# Changing a nanobody against an HTH tetR-type domain-containing protein

The target, an HTH tetR-type domain-containing protein: MTARSSKAREIMACTRQLLTAGGYKSFSYADIAAQVDIRKASIHHHFPGKADLVKAVVEEYRAEAQAGMQAMDEQINDPLNEVKAYVDYWAHCIKEGTSPFCICAMLAAEMPTLPPDVATEVSGHFSDLSGWLARQLSKGAASGVFQLSDSAENEAKTLMASVHGAMLAARAFNNAGMFEQITYPLLHKLIKNV

The starting nanobody, numbered sequentially: EVQLLESGGGEVQPGGSLRLSCAASGFTISDSSVSWYRQAPGKQREWVSVISSSGFTFYAESVKGRFTISRDNAKNTLYLQMSSLRAEDTAVYYCAKRSWDGLFFSLYWGQGTLVTVKP

The predicted pose of the binder on its target:
Amino acid sequence: MTARSSKAREIMACTRQLLTAGGYKSFSYADIAAQVDIRKASIHHHFPGKADLVKAVVEEYRAEAQAGMQAMDEQINDPLNEVKAYVDYWAHCIKEGTSPFCICAMLAAEMPTLPPDVATEVSGHFSDLSGWLARQLSKGAASGVFQLSDSAENEAKTLMASVHGAMLAARAFNNAGMFEQITYPLLHKLIKNV
Amino acid sequence: EVQLLESGGGEVQPGGSLRLSCAASGFTISDSSVSWYRQAPGKQREWVSVISSSGFTFYAESVKGRFTISRDNAKNTLYLQMSSLRAEDTAVYYCAKRSWDGLFFSLYWGQGTLVTVKP
Repeated sequence: MTARSSKAREIMACTRQLLTAGGYKSFSYADIAAQVDIRKASIHHHFPGKADLVKAVVEEYRAEAQAGMQAMDEQINDPLNEVKAYVDYWAHCIKEGTSPFCICAMLAAEMPTLPPDVATEVSGHFSDLSGWLARQLSKGAASGVFQLSDSAENEAKTLMASVHGAMLAARAFNNAGMFEQITYPLLHKLIKNV
Repeated sequence: EVQLLESGGGEVQPGGSLRLSCAASGFTISDSSVSWYRQAPGKQREWVSVISSSGFTFYAESVKGRFTISRDNAKNTLYLQMSSLRAEDTAVYYCAKRSWDGLFFSLYWGQGTLVTVKP
């Protein structure tokens, strides 16, 4: 990611919040202009179209996610604790209300109508994440920590889907604690001889 | 401001014991995942142990059964009780707090305390 101006970063931060709350179709440049207290023309100077803006936000999100996964690999380097750290991140964000939903999951629900460049970045994020999860599950299975019923790739997709479904459930029931109530037993079942 | 201050390092004989402390300020230790890392001379920093906000503990295989992580919520302090120490345990030990600022994972670090296991 290249460096961006302070104003461009404010626009992107606002957009990330709007995506978390309601997805791609839930806002316009007028909504961003009002929230950031700038003119729409200023937004257009940084991002000519909504697709350009949302693509940039998703690209930044992917880069941040990959940095987080790399940091876990370097600083934890243990498959069980890395998977737990991933789940704990969302548990924290949902409990605190700071980032209570994955923007790529919000966007994926709108996939049939997304601009192609945005759709590509959303799909790329899920590929990145499921690939990382599969590597952790494969390492843990090889070391005897995890008991897998299917390939590491399929189990990773199942786990990823369950985490996103759990954050959907927490939102639908207006119950932040539900995320942990769903996801922690799933992690427990992954552990060999439980 | 988040601050982590390690203490309790020193020299010890092989097979000996040592207790490290990490005084935390700027956050409540029981509300966060807190951990110990170590860095031997010329090596990469490695994870040693973690205690979750829920109180669950986890250990690197190399220290399992010899080290115990704990916390004292009244003193806002993290501990690492080290027993059956070996030469390969010689390192600077760091306390770390889980930061929620980075997507998925990031850490705040302490300054470190040196543990030397002498023959």

Every structure and every effect on binding here is computed, a model's judgment of the interface rather than a measurement.

## Phe104→Ile

In the binder's CDR3, Phe104 nestles among target Ala65, Met69, Tyr86, Tyr89, Trp90 and Leu129. Is the binder improved by Phe104→Ile?

It appears not; predicted binding worsens sharply. The variant cannot be placed reliably. In this pose, the hydrophobic pocket may need more bulk than isoleucine offers.

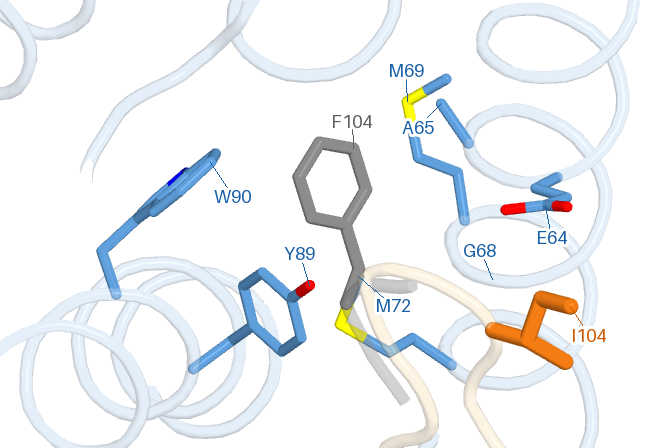
Phe104→Ile laid onto the earlier pose, old side chain gray and new orange, with target Met69, Tyr89 and Trp90 in blue. Only one of the repeated predictions is pictured each time, with dashes for its possible hydrogen bonds; the text goes by what most predictions agree on, which may be fewer bonds.

## Arg98→Glu

CDR3's Arg98 hydrogen-bonds to the backbone of target Ala85. Does Arg98→Glu make the nanobody bind better?

Yes, predicted binding rises greatly, and this becomes the incumbent. Glu98 lies against target Asp88, a like charge, which hardly explains the gain. But the pose shifts: binder Asp31 forms a salt bridge with target Lys95, and binder Ser33 hydrogen-bonds to target Lys84 and Asp88, while binder Phe104 leaves its pocket. The benefit probably comes from this repositioning.

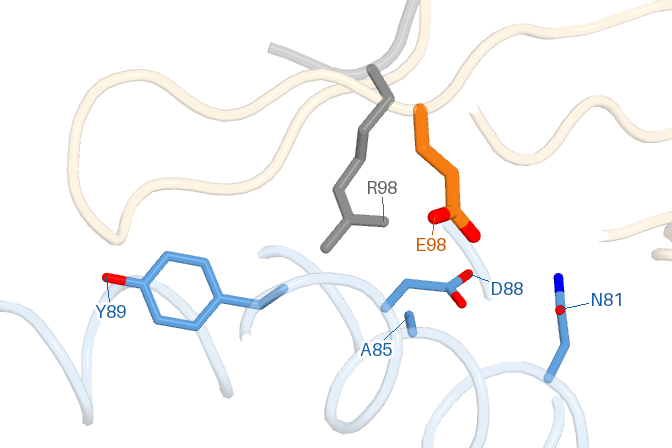
Arg98→Glu beside target Ala85 and Asp88.

## Ser33→Thr/Val50→Leu/Leu107→Arg

CDR1's Ser33 bonds to target Lys84 and Asp88, CDR2's Val50 touches that lysine, and CDR3's Leu107 meets target Gln75. Would we regret ordering Ser33→Thr/Val50→Leu/Leu107→Arg?

Probably; modelled binding gets far worse. No dependable pose emerges. Larger side chains may crowd the interface, though we cannot single one out.

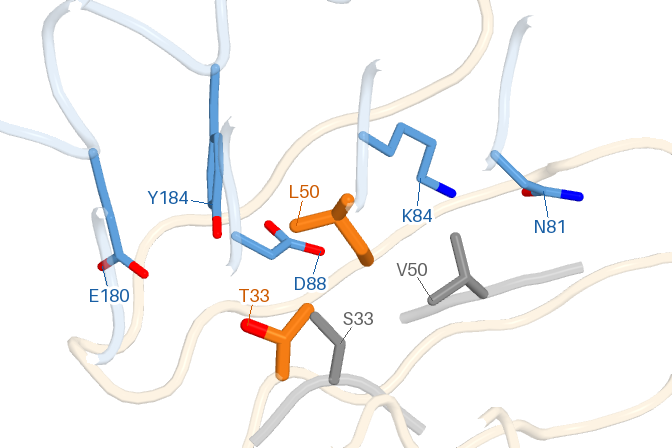
Ser33→Thr/Val50→Leu near target Lys84 and Asp88.

## Trp100→Phe

CDR3's Trp100 rests against target Tyr89 and His92. Is there any binding penalty from Trp100→Phe?

Yes, a penalty is predicted. Phenylalanine keeps both partners and touches target Asp88, but the binder loses its salt bridge to Lys95 and a bond to His188 on the target, despite a new hydrogen bond to that lysine. The larger indole may seat the binder better.

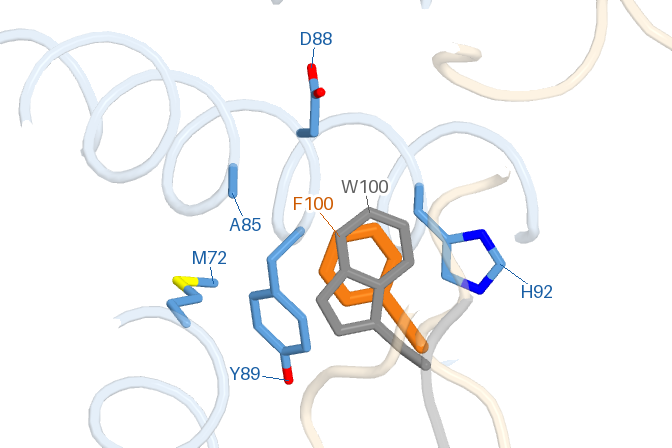
Trp100→Phe with target Asp88, Tyr89 and His92.

## Phe58→Tyr/Trp100→Tyr/Phe104→Trp

CDR2's Phe58 contacts target Leu80, Lys84, Tyr184, Leu187, His188 and Ile191. In CDR3, Trp100 meets target Tyr89 and His92, and Phe104 now meets target Ala67 and Ala71. Does Phe58→Tyr/Trp100→Tyr/Phe104→Trp improve the binder?

It appears not; computed binding weakens. Tyr58 hydrogen-bonds to target His188 but loses Tyr184 and Leu187, Tyr100 adds target Asp88, and Trp104 reaches over to bond with target Tyr89. The new bonds may not repay the lost packing, though the three effects are inseparable.

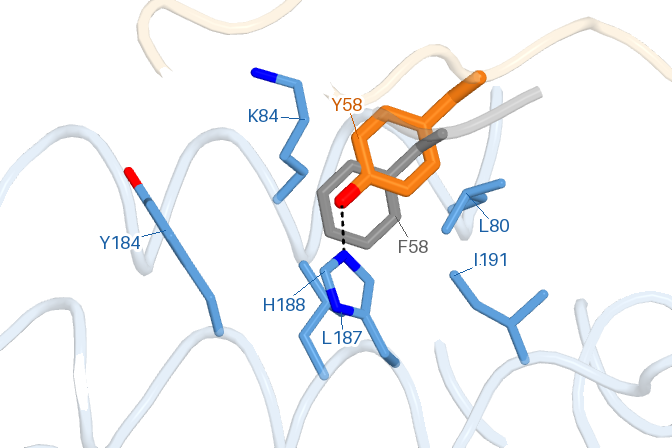
Phe58→Tyr among target Tyr184, Leu187 and His188.

## Phe105→Tyr

CDR3's Phe105 sits against target Ala71, Met72, Gln75 and Ile76. Does Phe105→Tyr strengthen binding?

No, it is predicted to bind far worse. The ring trades target Ala71 for Ala85, and its backbone bond to Gln75 survives. So small a rearrangement suggests that the cost lies in burying a hydroxyl in a largely nonpolar site without a partner.

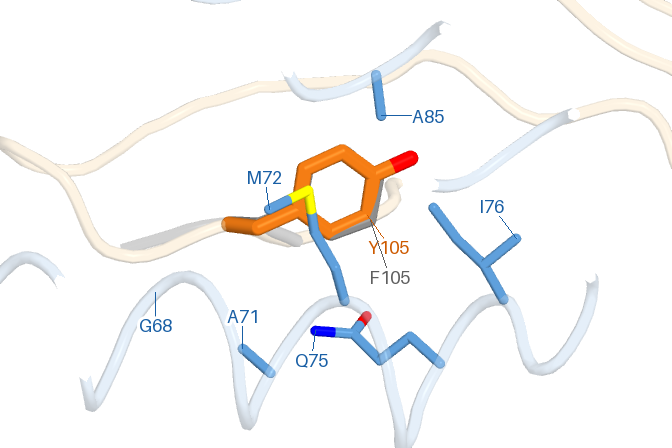
Phe105→Tyr with target Met72, Gln75 and Ile76.

## Phe104→Tyr

Next door, binder Phe104 lies on target Ala67 and Ala71. Would we regret the same hydroxyl here, in Phe104→Tyr?

Not really; predicted binding is about the same, and the incumbent stays. Tyrosine keeps both contacts, and its hydroxyl presumably faces water.

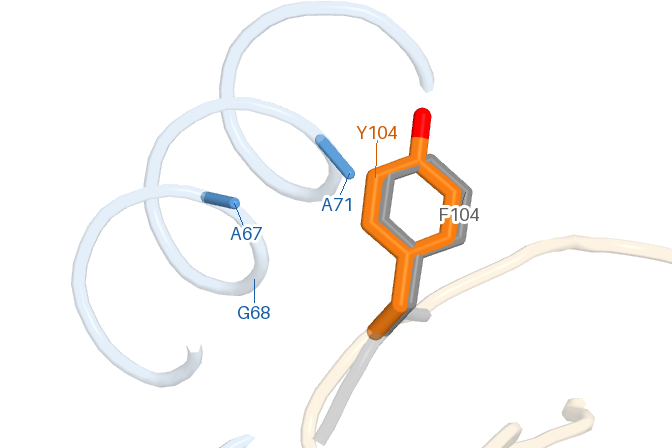
Phe104→Tyr beside target Ala67 and Ala71.

## Leu103→Pro/Phe104→Leu/Ser106→Lys

In CDR3, Leu103 touches target Tyr61, Glu64, Ala65 and Tyr89, Phe104 covers target Ala67 and Ala71, and Ser106 grazes target Gln75. Any penalty from Leu103→Pro/Phe104→Leu/Ser106→Lys?

None; the prediction is a bonus, and all three changes carry forward. Pro103 retains target Glu64 and Tyr89, while Leu104 and Lys106 only skim the surface. These thinner contacts do not explain the gain. Proline may stiffen the loop, but no variant isolates it.

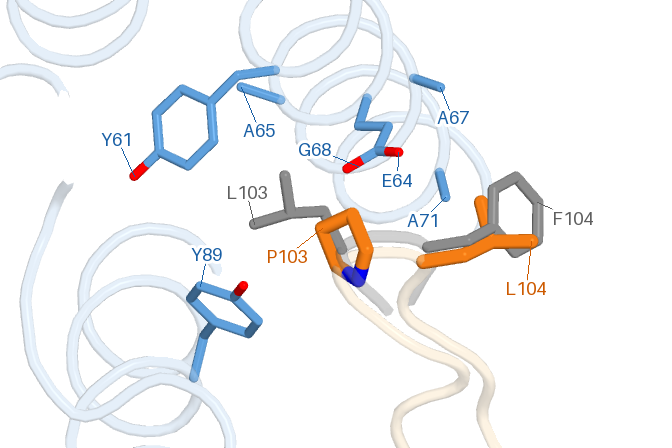
Leu103→Pro/Phe104→Leu near target Glu64, Ala67 and Tyr89.

## Phe56→Tyr

CDR2's Phe56 lies across target Tyr184, Pro185 and His188. Is the binder improved by Phe56→Tyr?

It appears not; modelled binding hardly moves, so phenylalanine stays. Tyrosine keeps the same partners, suggesting that either ring serves.

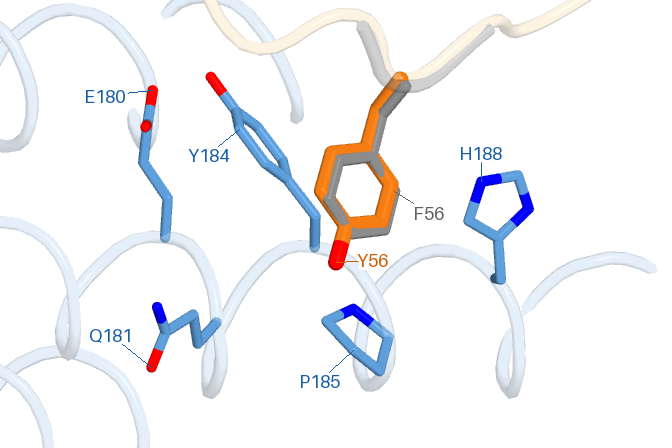
Phe56→Tyr against target Tyr184, Pro185 and His188.

## Phe56→Leu

Binder Phe56 still spans that patch. Does Phe56→Leu give better binding?

No, predicted binding falls. Leucine reaches only target Tyr184, and binder Ser53 and Thr57 lose their hydrogen bonds to target Glu180 and His188. A broad ring probably covers the patch better and steadies its neighbours.

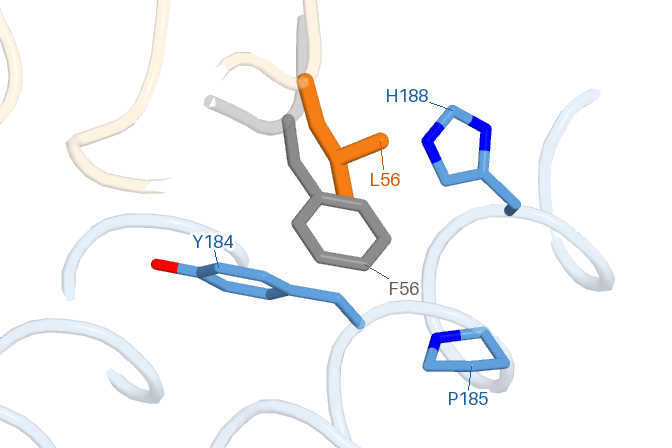
Phe56→Leu against target Tyr184, Pro185 and His188.

## Ser52→Thr

CDR2's Ser52 also touches target Tyr184. Is Ser52→Thr an order we would regret?

No, it improves computed binding and joins the incumbent. Thr52 keeps that contact. Binder Ser54 gains a hydrogen bond to target Glu180, binder Phe58 reaches target Tyr184, and binder Glu98 forms a salt bridge with target Lys84, which loses its bond to binder Ser33. The extra methyl may settle the surrounding side chains.

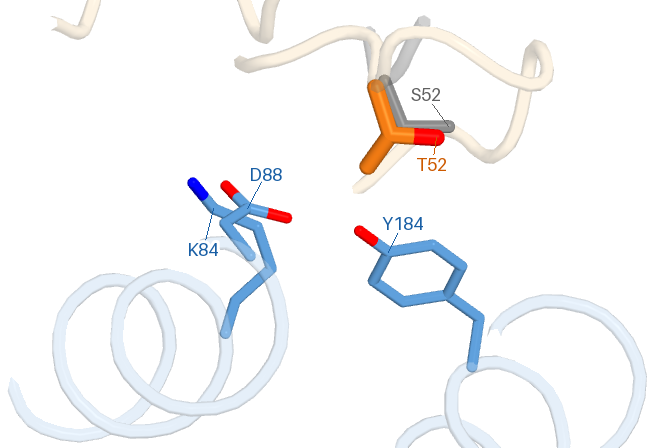
Ser52→Thr with target Lys84, Asp88 and Tyr184.

## Thr52→Arg/Glu98→Arg/Pro103→Leu

The binder's Thr52 touches target Tyr184, its Glu98 pairs with target Lys84, and its Pro103 meets target Glu64 and Tyr89. Does Thr52→Arg/Glu98→Arg/Pro103→Leu carry a penalty?

Yes, a heavy predicted one. The binder's placement becomes uncertain. Added bulk and positive charge near target Lys84 are plausible causes, although the changes cannot be separated.

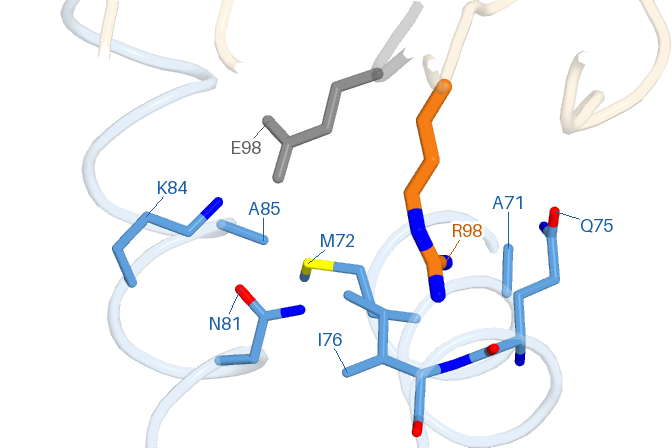
Glu98→Arg laid onto the earlier pose, near target Asn81, Lys84 and Ala85.

## Glu98→Asp

Binder Glu98 pairs with target Lys84 while leaning on Asp88. Is the shorter acid of Glu98→Asp an improvement?

It appears not; predicted binding drops steeply. Aspartate keeps the salt bridge and stays near target Asp88's negative charge, but no longer rests against it. Reach therefore seems to matter as well as charge.

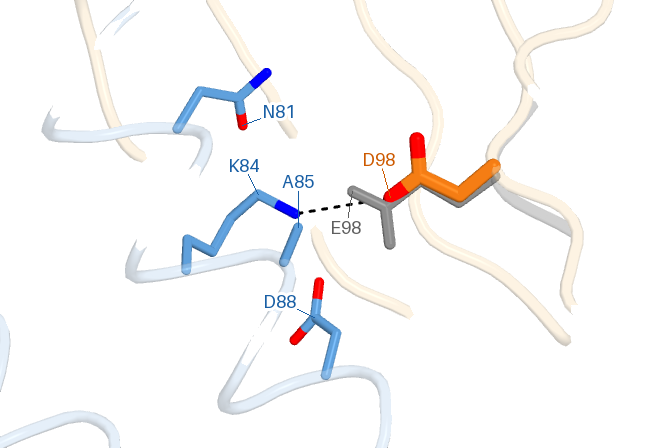
Glu98→Asp beside target Lys84 and Asp88.

## Thr52→Ser/Phe56→Tyr/Glu98→Arg

Binder Thr52 and Phe56 share target Tyr184, and binder Glu98 holds target Lys84. Does Thr52→Ser/Phe56→Tyr/Glu98→Arg help binding?

No, it is expected to bind far worse, and no trustworthy pose results. Earlier single changes make arginine the leading suspect, with serine perhaps adding to the loss.

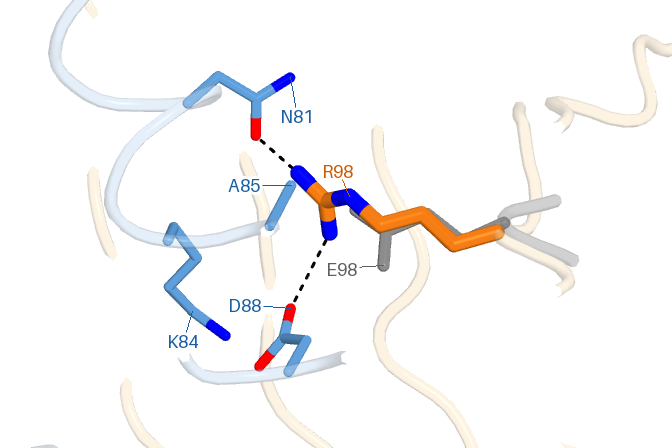
Glu98→Arg beside target Lys84 and Asp88.

## Leu104→Ile

Binder Leu104 only brushes target Ala67 and Ala71. Any penalty from Leu104→Ile?

None is predicted, and no bonus either, so the incumbent stays. Isoleucine rests on target Ala67. It was costly at the start, probably because position 104 then filled a pocket, whereas it now sits at the edge.

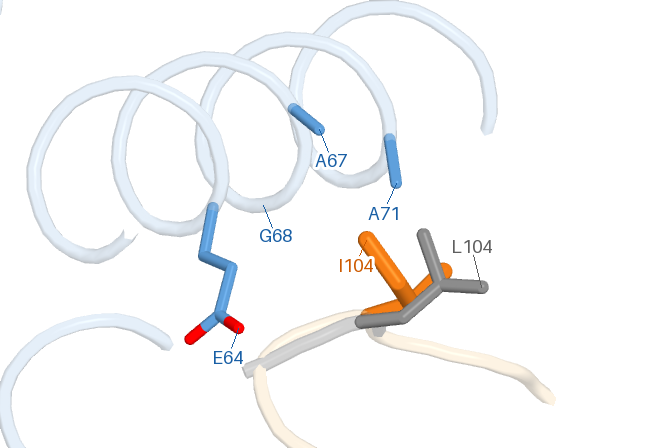
Leu104→Ile near target Ala67 and Ala71.

## What the predictions favor

The best design carries Ser52→Thr/Arg98→Glu/Leu103→Pro/Phe104→Leu/Ser106→Lys and is predicted to bind far better than the start, with a confidently modelled interface.

Its sequence: EVQLLESGGGEVQPGGSLRLSCAASGFTISDSSVSWYRQAPGKQREWVSVITSSGFTFYAESVKGRFTISRDNAKNTLYLQMSSLRAEDTAVYYCAKESWDGPLFKLYWGQGTLVTVKP

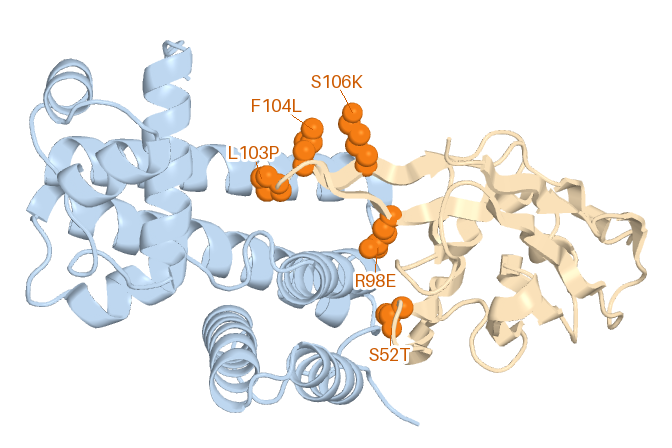
The final complex, target pale blue and binder pale orange, with changed side chains as orange spheres.

The predictions favor aromatic rings laid on the target's helices: binder Phe56 and Phe58 around target Tyr184, binder Trp100 on target Tyr89 and His92, and binder Phe105 by target Met72 and Ile76. They also favor glutamate at binder position 98 near target Lys84 and threonine at 52, with binder serines 33, 53 and 54 supplying hydrogen bonds. Binder Pro103, Leu104 and Lys106 are supported only as a group.

In this pose, binder position 104 tolerates several side chains and 56 accepts tyrosine. The predictions argue against arginine or aspartate at 98, a smaller ring at 100, leucine at 56 and a hydroxyl on the ring at 105.